Student: What surface does this nanobody cover on its target, a SnoaL-like domain-containing protein from Actinomycetes?

The target sequence is MTAQTRETVQAYHRARFDGDVTAAAAELAGTFTFRSPLIESADTRGHLDGLAAFVGIVTGVDLISELYGETEATLVYDVHTATPVGTQHTAEHFRLRDGKIEAITLIFDATRWHPLMAAVQR

The starting binder is EVQLVESGGGLVQPGRSLTLSCAASGFTVSRLFMGWYRQAPGKQRELVAAIYGEDANYADSVKGRFTISRDNAKNSIYLQMNSLRPEDTALYYCAALEFSKFKRYWGQGTQVTVSS

The predicted pose of the binder on its target:
Amino acid sequence: MTAQTRETVQAYHRARFDGDVTAAAAELAGTFTFRSPLIESADTRGHLDGLAAFVGIVTGVDLISELYGETEATLVYDVHTATPVGTQHTAEHFRLRDGKIEAITLIFDATRWHPLMAAVQR
Amino acid sequence: EVQLVESGGGLVQPGRSLTLSCAASGFTVSRLFMGWYRQAPGKQRELVAAIYGEDANYADSVKGRFTISRDNAKNSIYLQMNSLRPEDTALYYCAALEFSKFKRYWGQGTQVTVSS
Repeated sequence: MTAQTRETVQAYHRARFDGDVTAAAAELAGTFTFRSPLIESADTRGHLDGLAAFVGIVTGVDLISELYGETEATLVYDVHTATPVGTQHTAEHFRLRDGKIEAITLIFDATRWHPLMAAVQR
Repeated sequence: EVQLVESGGGLVQPGRSLTLSCAASGFTVSRLFMGWYRQAPGKQRELVAAIYGEDANYADSVKGRFTISRDNAKNSIYLQMNSLRPEDTALYYCAALEFSKFKRYWGQGTQVTVSS
């Protein structure tokens, strides 16, 4: 049944954008991995630190679509940021195992993010 | 060693103005995303204003009343708060964000209380 997948993913999404990273972390599996156009992580602790920093620059989120399978989910939403990037149009795919999120893949256009990240590295 | 030190908080009457300052050391403010956050009792910390390069961004609740600025010579950022309201009462924090690793640095906070 998709009900458990829906509950887990909704709890994660709400908790993180409410700024409750501890509650969000409770929905992640011990084997959790993360991938985006900017960052890959097999380290749950590193992912949570990055999430906390990202949510700290978010000014709003507009959920557009949510689709739930038995062991996977996809959310499509706009994230409004307090950066020159402005609004990020985001698709986020979740894979679940035993009612916990095992993998997240973010899909968004990173074009406007790259200059910000490159400038810091220089 | 990265340090952010806020100052300028205090008790003010509604409708008045206050300027917060944040002095940075251990990095150059012109190269980082810098921001002001606030936390009211029982609430999560929220972004108030941010500056990166020449771009500034504001929370809707303060837009038109608050102004963030940067002084590169003093390696500092400021928050000019005008037309203060009781709901602006909070502990205000200066923060820096390094985008390459999404790492945040915080100051200790400065209290702003708006009350008659």

Tutor: It covers a largely hydrophobic patch formed by the target's helix around Ile57, its loop from Ala82 to Pro84, and its helix from Trp113 to Val120. Every structure and binding verdict here comes from computation, not measurement. Numbering is sequential along each chain, not by an antibody scheme. Each mutant is made from the reference, the best binder so far.

Student: Does Phe33Asn/Tyr52Leu/Asn57Asp/Phe99Leu gain or lose predicted affinity relative to the start?

Tutor: It loses a great deal. In the reference, binder Phe33, Tyr52 and Phe99 cover the target loop and neighboring helices, while Asn57 hydrogen-bonds to the backbone of target Ala82. Removing three rings plausibly costs packing, but the mutant has no reliable placement to inspect.

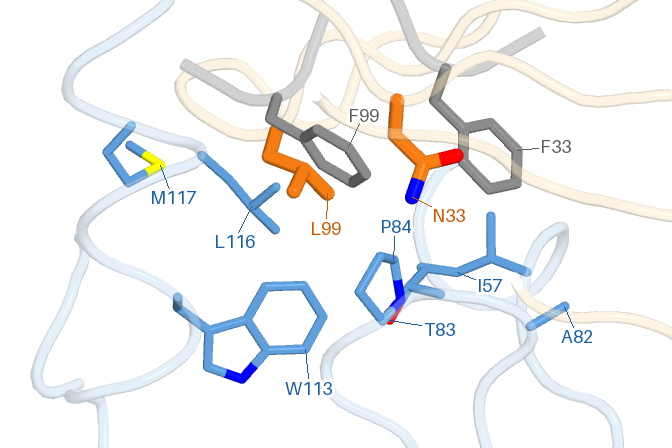
Phe99Leu and Phe33Asn are shown with old side chains gray, new ones orange, and target residues, including Ile57, Thr83 and Trp113, blue. Dashes in these pictures mark polar contacts in a single prediction; some don't hold up in repeat predictions, and the text doesn't count them.

Student: Suppose I claim Tyr52Asn/Asp55Gly/Leu97Tyr/Arg104Lys binds better. Do you agree?

Tutor: No, it is predicted to bind far worse. Binder Tyr52 ordinarily rests against target Pro84 and Leu116, and binder Leu97 against target Ile57. Small, polar asparagine may cover such greasy surface poorly, though the new contacts are uncertain.

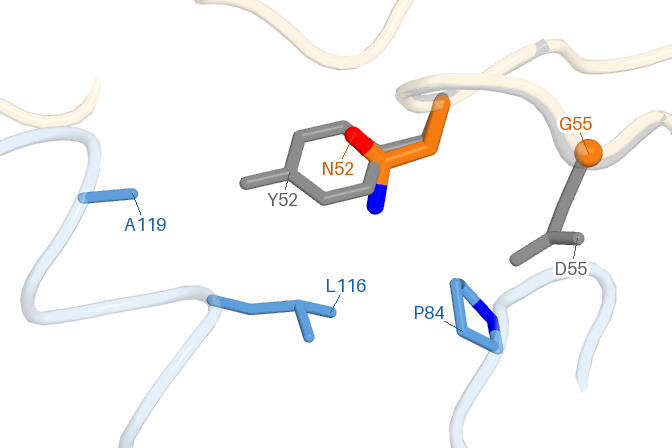
Tyr52Asn and Asp55Gly are overlaid on the reference pose near target Pro84, Leu116 and Ala119.

Student: In the model, does Phe33Met/Tyr52Val/Phe99Tyr/Ser100Leu tighten or loosen the complex?

Tutor: It loosens it greatly, leaving no dependable pose. Binder Phe99 normally nestles among target Thr83, Trp113, Leu116 and Met117, where an added hydroxyl might be hard to bury. Valine at binder position 52 may also lack reach.

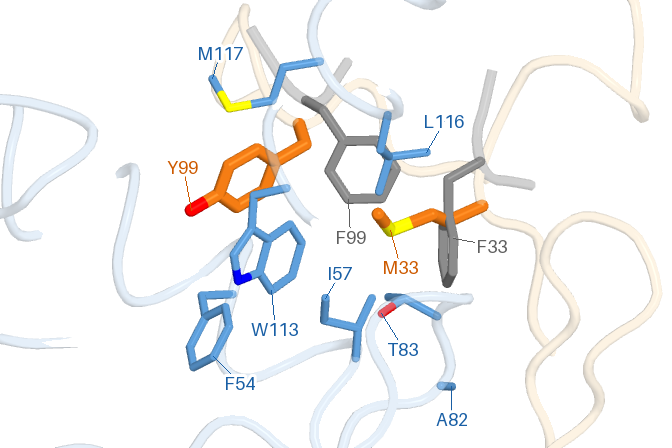
Phe99Tyr and Phe33Met appear with target Ile57, Thr83, Trp113 and Met117.

Student: Is affinity expected to rise or fall with Leu97Ile/Ser100Trp/Phe102Trp/Arg104Val?

Tutor: It falls. In the reference's CDR3 loop, Ser100 meets target Val120 and Gln121, and Phe102 meets target Ile39, Ala53, Phe54 and Trp113. Two tryptophans add considerable bulk, but with the geometry unresolved, none of the four mutations can be singled out.

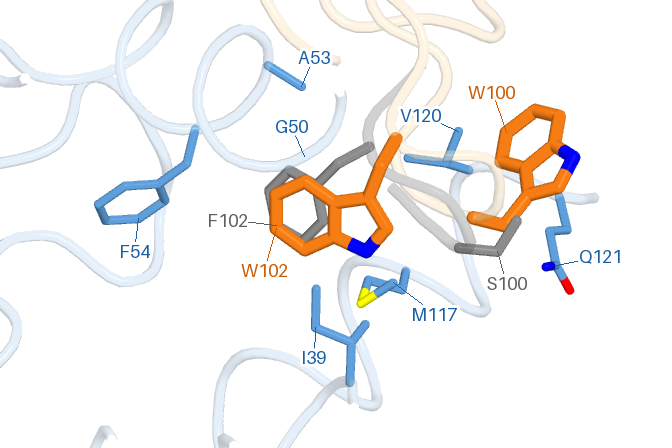
Phe102Trp and Ser100Trp appear with target Ile39, Phe54, Val120 and Gln121.

Student: Phe33Tyr/Phe99Leu/Lys103Asp/Arg104Ile is a better binder: agree or disagree?

Tutor: Disagree; its predicted binding is far worse, and its position unclear. Leucine may underfill the site of binder Phe99. The mutant also replaces Arg104, which hydrogen-bonds to the backbone of target Ala52, and reverses the charge at binder position 103, which has no steady contact.

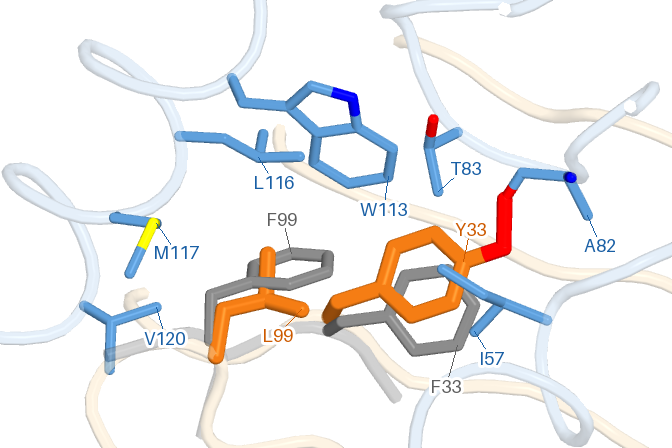
Phe99Leu and Phe33Tyr are drawn beside target Ile57, Thr83, Trp113 and Leu116.

Student: Does Tyr52Leu/Glu98Asp/Phe99Asn/Phe102Gly make the modelled complex tighter or looser?

Tutor: Much looser. Binder Phe99 and Phe102 both lean on target Trp113 in the reference. No trustworthy arrangement emerges, but a polar amide and a residue without a side chain are unlikely to replace that hydrophobic cover.

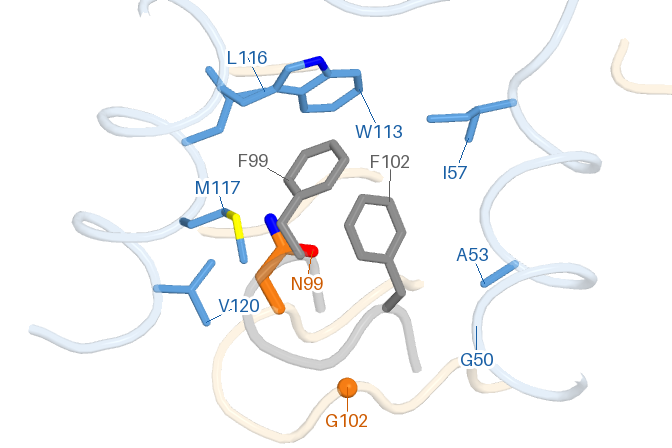
Phe102Gly and Phe99Asn are superimposed on the reference pose near target Ala53, Ile57 and Trp113.

Student: Does Arg31Met/Phe33Ile/Phe102Val/Arg104Ile gain or lose computed affinity?

Tutor: It loses heavily and cannot be placed with confidence. Isoleucine and valine branch close to the backbone, so they may fail to reach what binder Phe33 and Phe102 touch, including target Ile57 and Phe54 respectively. The start remains the reference.

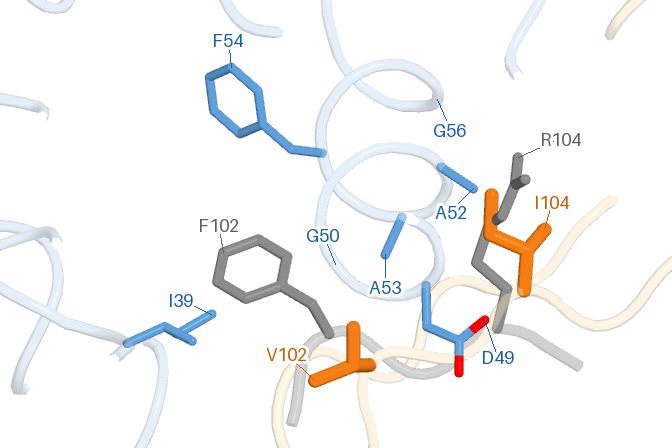
Phe102Val and Arg104Ile appear with target Ile39, Ala52, Ala53 and Phe54.

Student: Would you agree that Phe102Trp alone binds better?

Tutor: Yes, it is predicted to bind far better, and becomes the reference. Binder Trp102 retains the contacts with target Ala53, Phe54 and Trp113, and trades Ile39 for Ile57, which binder Leu47 and Leu97 stop touching. The larger indole probably fills the space between the helices better. Its companions evidently mask this benefit in the earlier four-mutation combination.

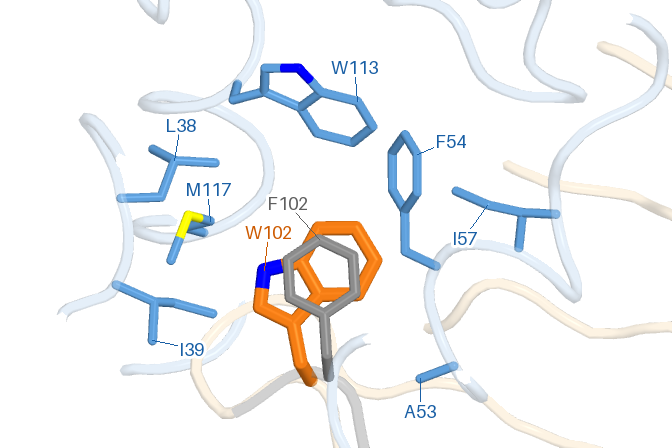
Phe102Trp is drawn among target Ile39, Ala53, Phe54, Ile57 and Trp113.

Student: Does the model tighten or loosen with Phe33Leu/Asp55Phe/Asn57Tyr/Arg104Val?

Tutor: It tightens, and all four carry forward. Binder Asp55 only grazes target Pro84, whereas Phe55 lies along target Ala82, Thr83 and Pro84. Binder Tyr57 keeps target Ala82 and adds Thr59, and framework Gln44 gains a hydrogen bond to the backbone of target Asp18. These gains may outweigh the narrower contacts of binder Leu33 and Val104.

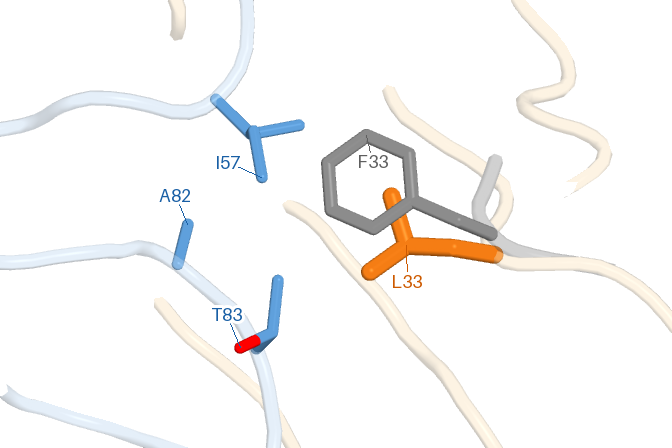
Phe33Leu appears beside target Ile57, Ala82 and Thr83.

Student: Does Phe99Pro raise or lower predicted affinity?

Tutor: It lowers it sharply. Proline keeps target Met117 but loses Thr83, Trp113 and Leu116. This single mutation shows that binder Phe99 matters, probably because its ring bridges loop and helix, although proline may also distort CDR3.

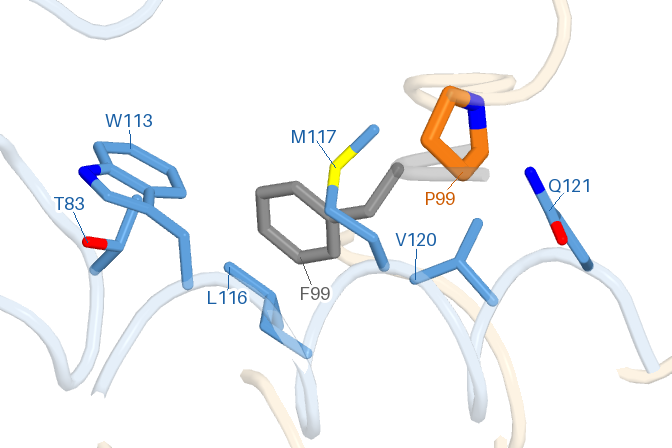
Phe99Pro appears with target Thr83, Trp113, Leu116 and Met117.

Student: My claim is that Phe27Gln/Arg31Glu/Leu33Met/Tyr52Leu beats the reference. Does it hold?

Tutor: No, computed binding is far worse. Binder Arg31's hydrogen bond to the backbone of target Arg122 disappears, as do the binder's Gln44 bond and its Phe99 contact with target Thr83. Binder Met33 and Leu52 keep their predecessors' partners, so some damage may be indirect.

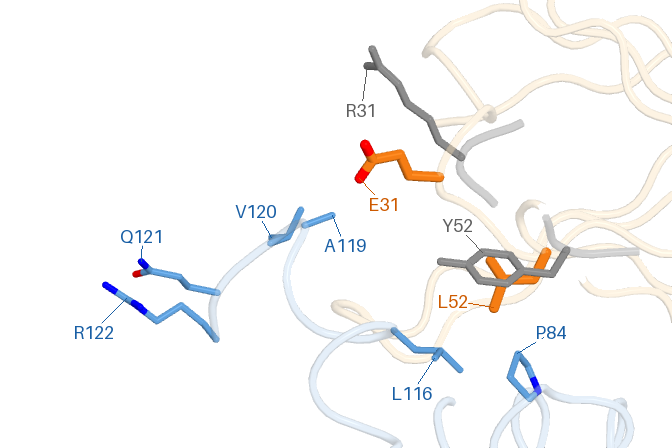
Tyr52Leu and Arg31Glu are shown near target Pro84, Leu116, Ala119 and Arg122.

Student: Is the predicted complex tighter or looser with Arg31Lys/Phe55Tyr/Ser100Thr/Trp102Tyr?

Tutor: Far looser. Binder Tyr102 sits against target Ile39, Asp49 and Gly50, abandoning the tryptophan's site by Phe54 and Trp113. That vacancy, with the lost bonds from binder Arg31 and Gln44, probably outweighs a new hydrogen bond from Tyr55 to the backbone of target Thr83.

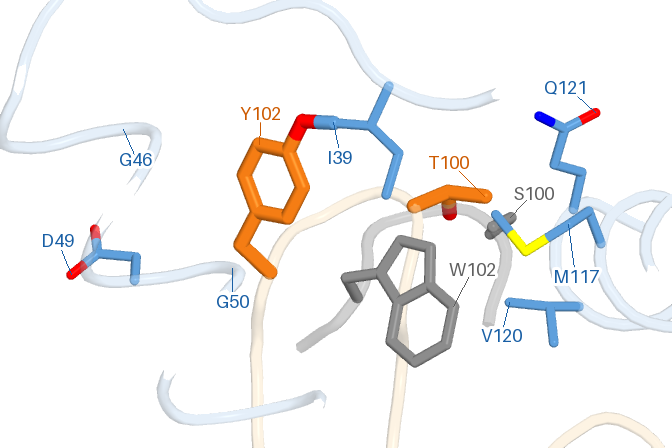
Trp102Tyr and Ser100Thr appear with target Ile39, Asp49, Gly50 and Gln121.

Student: Is Phe55Asp/Tyr57Asn/Phe99Val/Trp102Phe expected to gain or lose affinity?

Tutor: To lose a lot, with no convincing pose. Three binder positions revert to their starting residues and Phe99 shrinks, presumably thinning coverage of both the target loop and the area around target Trp113.

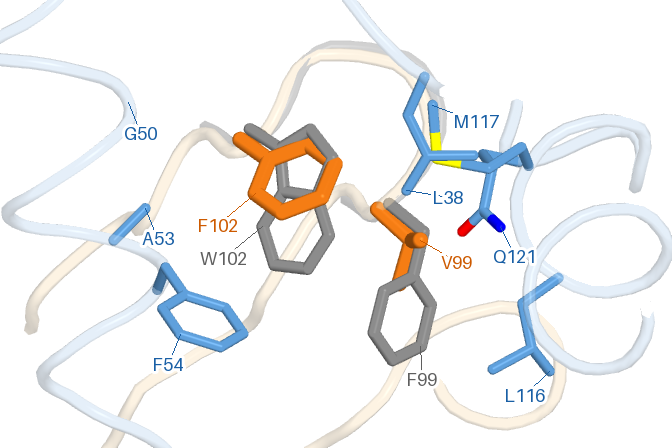
Trp102Phe and Phe99Val are laid onto the reference pose near target Phe54, Leu116 and Met117.

Student: Agree or disagree: Arg31Asp/Phe55His/Leu97Phe/Lys101Ser improves binding?

Tutor: Disagree; the prediction is worse. Binder Phe97 adds target Gly56 to its Ile57 contact, but binder His55 loses target Ala82 while hydrogen-bonding to the Thr83 backbone. The binder also loses its Arg31 bond and Phe99's contact with target Thr83. Poorer packing on the loop may be responsible.

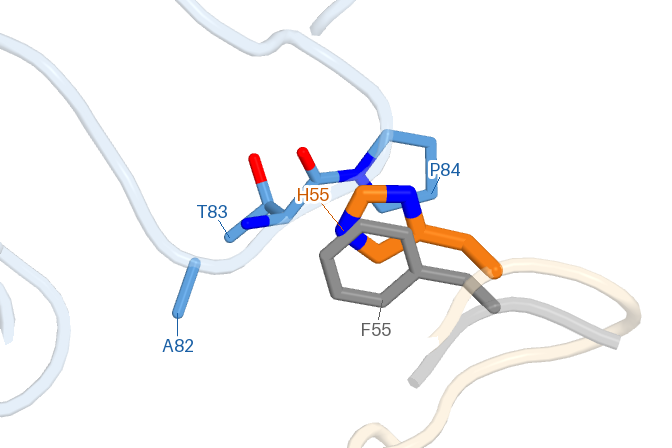
Phe55His is drawn against target Ala82, Thr83 and Pro84.

Student: Does Arg31Thr/Phe99Ser/Ser100Gly/Trp102Tyr tighten or loosen the computed complex?

Tutor: It loosens it severely, and the new contacts are unresolved. Both binder rings touching target Trp113 give way to smaller, more polar side chains, and glycine may make CDR3 floppier.

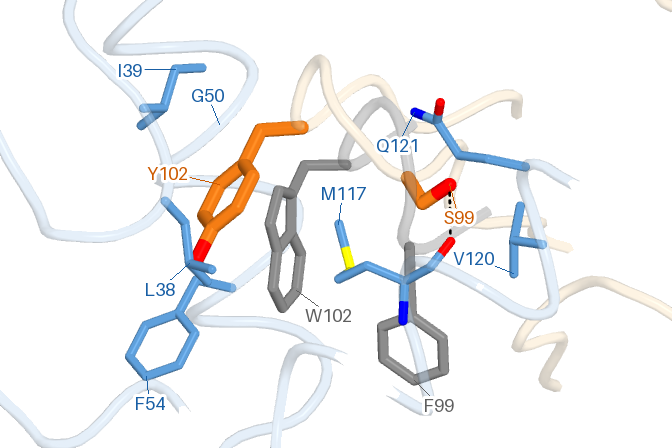
Trp102Tyr and Phe99Ser appear near target Ile39, Phe54 and Met117.

Student: Which way does predicted affinity move with Leu32Phe/Leu33Phe/Phe55Pro/Ser100Thr?

Tutor: Steeply down. Binder Phe33 regains target Ile57 and Ala82, but binder Pro55 has no steady contact and Gln44 loses its bond. Restoring one ring apparently cannot offset the other changes, notably removing the ring lying along the target loop.

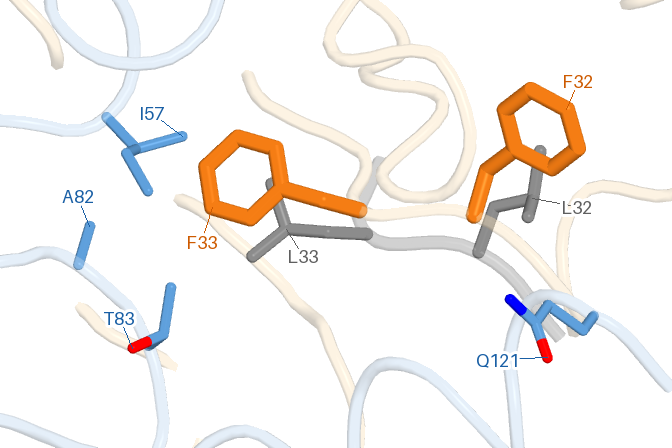
Leu33Phe and Leu32Phe are shown with target Ile57, Ala82, Thr83 and Gln121.

Student: Say Arg31Tyr/Phe55His/Tyr57Val/Ser100Met binds better. Is that fair?

Tutor: No, it is expected to bind far worse. Binder Phe55 and Tyr57 together cover target Thr59 and the loop, and smaller replacements may leave these exposed. Without a credible pose, that remains a guess.

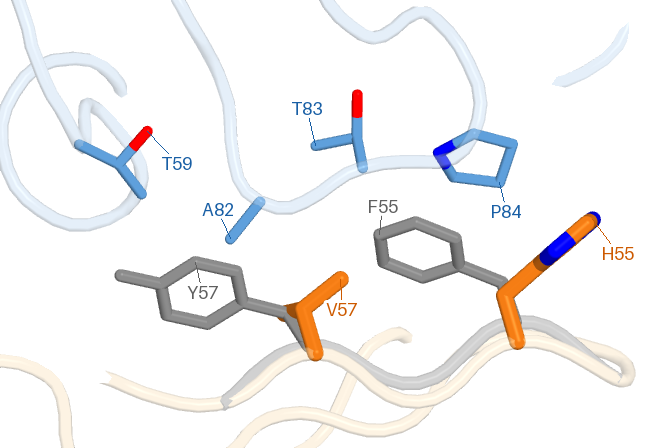
Tyr57Val and Phe55His are overlaid on the reference pose beside target Thr59, Ala82, Thr83 and Pro84.

Student: In the model, does Arg31Asp/Leu32Phe/Leu97Phe/Val104Leu tighten or loosen binding?

Tutor: It tightens it, giving a new reference. Binder Phe97 spans target Ala53 and Ile57, and binder Leu104 spans target Ala53 and Gly56, each extending the old contact. Binder Trp102 leaves target Ala53 and hydrogen-bonds to the Gly50 backbone. Binder Asp31 and Phe32 make no steady contact, so the gain plausibly comes from larger hydrophobic groups covering the helix's small residues.

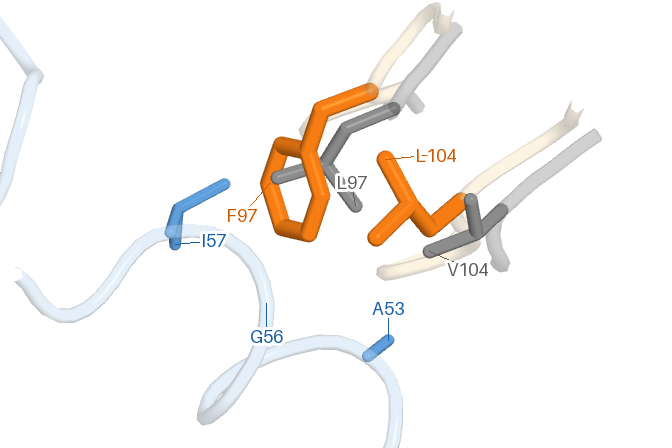
Leu97Phe and Val104Leu appear against target Ala53, Gly56 and Ile57.

Student: Does Leu33Lys gain or lose modelled affinity?

Tutor: It loses some, despite touching more. Binder Leu33 now rests on target Ile57, and lysine adds target Ala82 and Thr83. The contacts alone don't explain this; burying a charge without an acidic partner might.

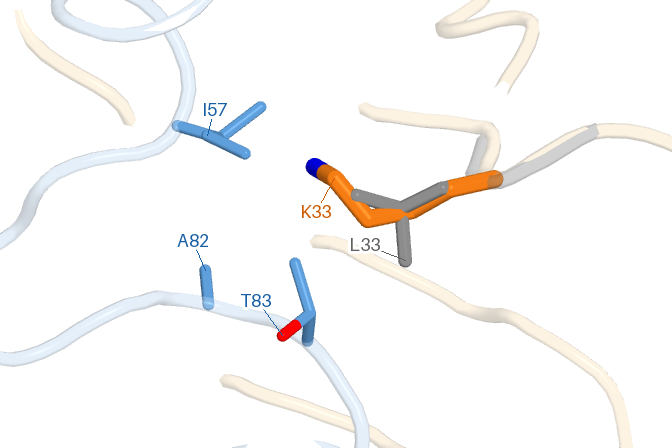
Leu33Lys is drawn beside target Ile57, Ala82 and Thr83.

Student: Which design comes out best overall?

Tutor: The one carrying Arg31Asp/Leu32Phe/Phe33Leu/Asp55Phe/Asn57Tyr/Leu97Phe/Phe102Trp/Arg104Leu relative to the start. It is predicted to bind far better, with a confidently modelled interface.

Its sequence is EVQLVESGGGLVQPGRSLTLSCAASGFTVSDFLMGWYRQAPGKQRELVAAIYGEFAYYADSVKGRFTISRDNAKNSIYLQMNSLRPEDTALYYCAAFEFSKWKLYWGQGTQVTVSS

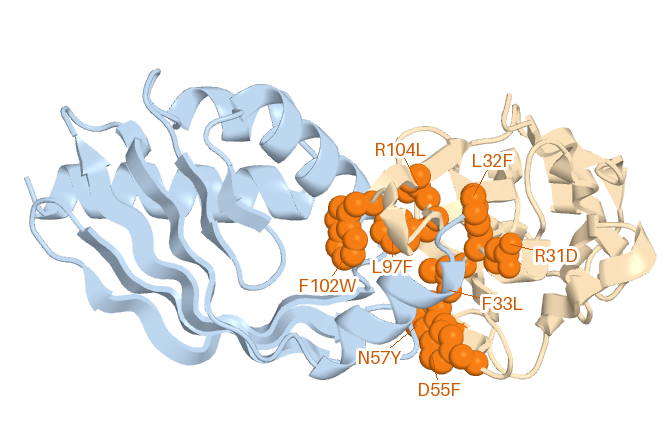
The final complex shows the target pale blue, the binder pale orange, and side chains differing from the start as orange spheres.

Student: So what does this target want from a binder?

Tutor: The predictions favor broad aromatic and hydrophobic coverage. Single mutations give the clearest support to binder Trp102, against target Phe54 and Trp113, and binder Phe99, between target Thr83 and the Trp113 helix. They also prefer leucine to lysine at binder position 33.

With less certain individual credit, they favor binder Phe55 and Tyr57 along the target loop, and binder Phe97 and Leu104 over target Ala53, Gly56 and Ile57. Binder Tyr52 stays on target Pro84 and Leu116, while binder Tyr37, Gln44 and Trp102 hydrogen-bond to the target backbone. The predictions argue against shrinking the rings at binder positions 99 and 102, stripping cover from the target loop, or pressing a charge onto the hydrophobic patch.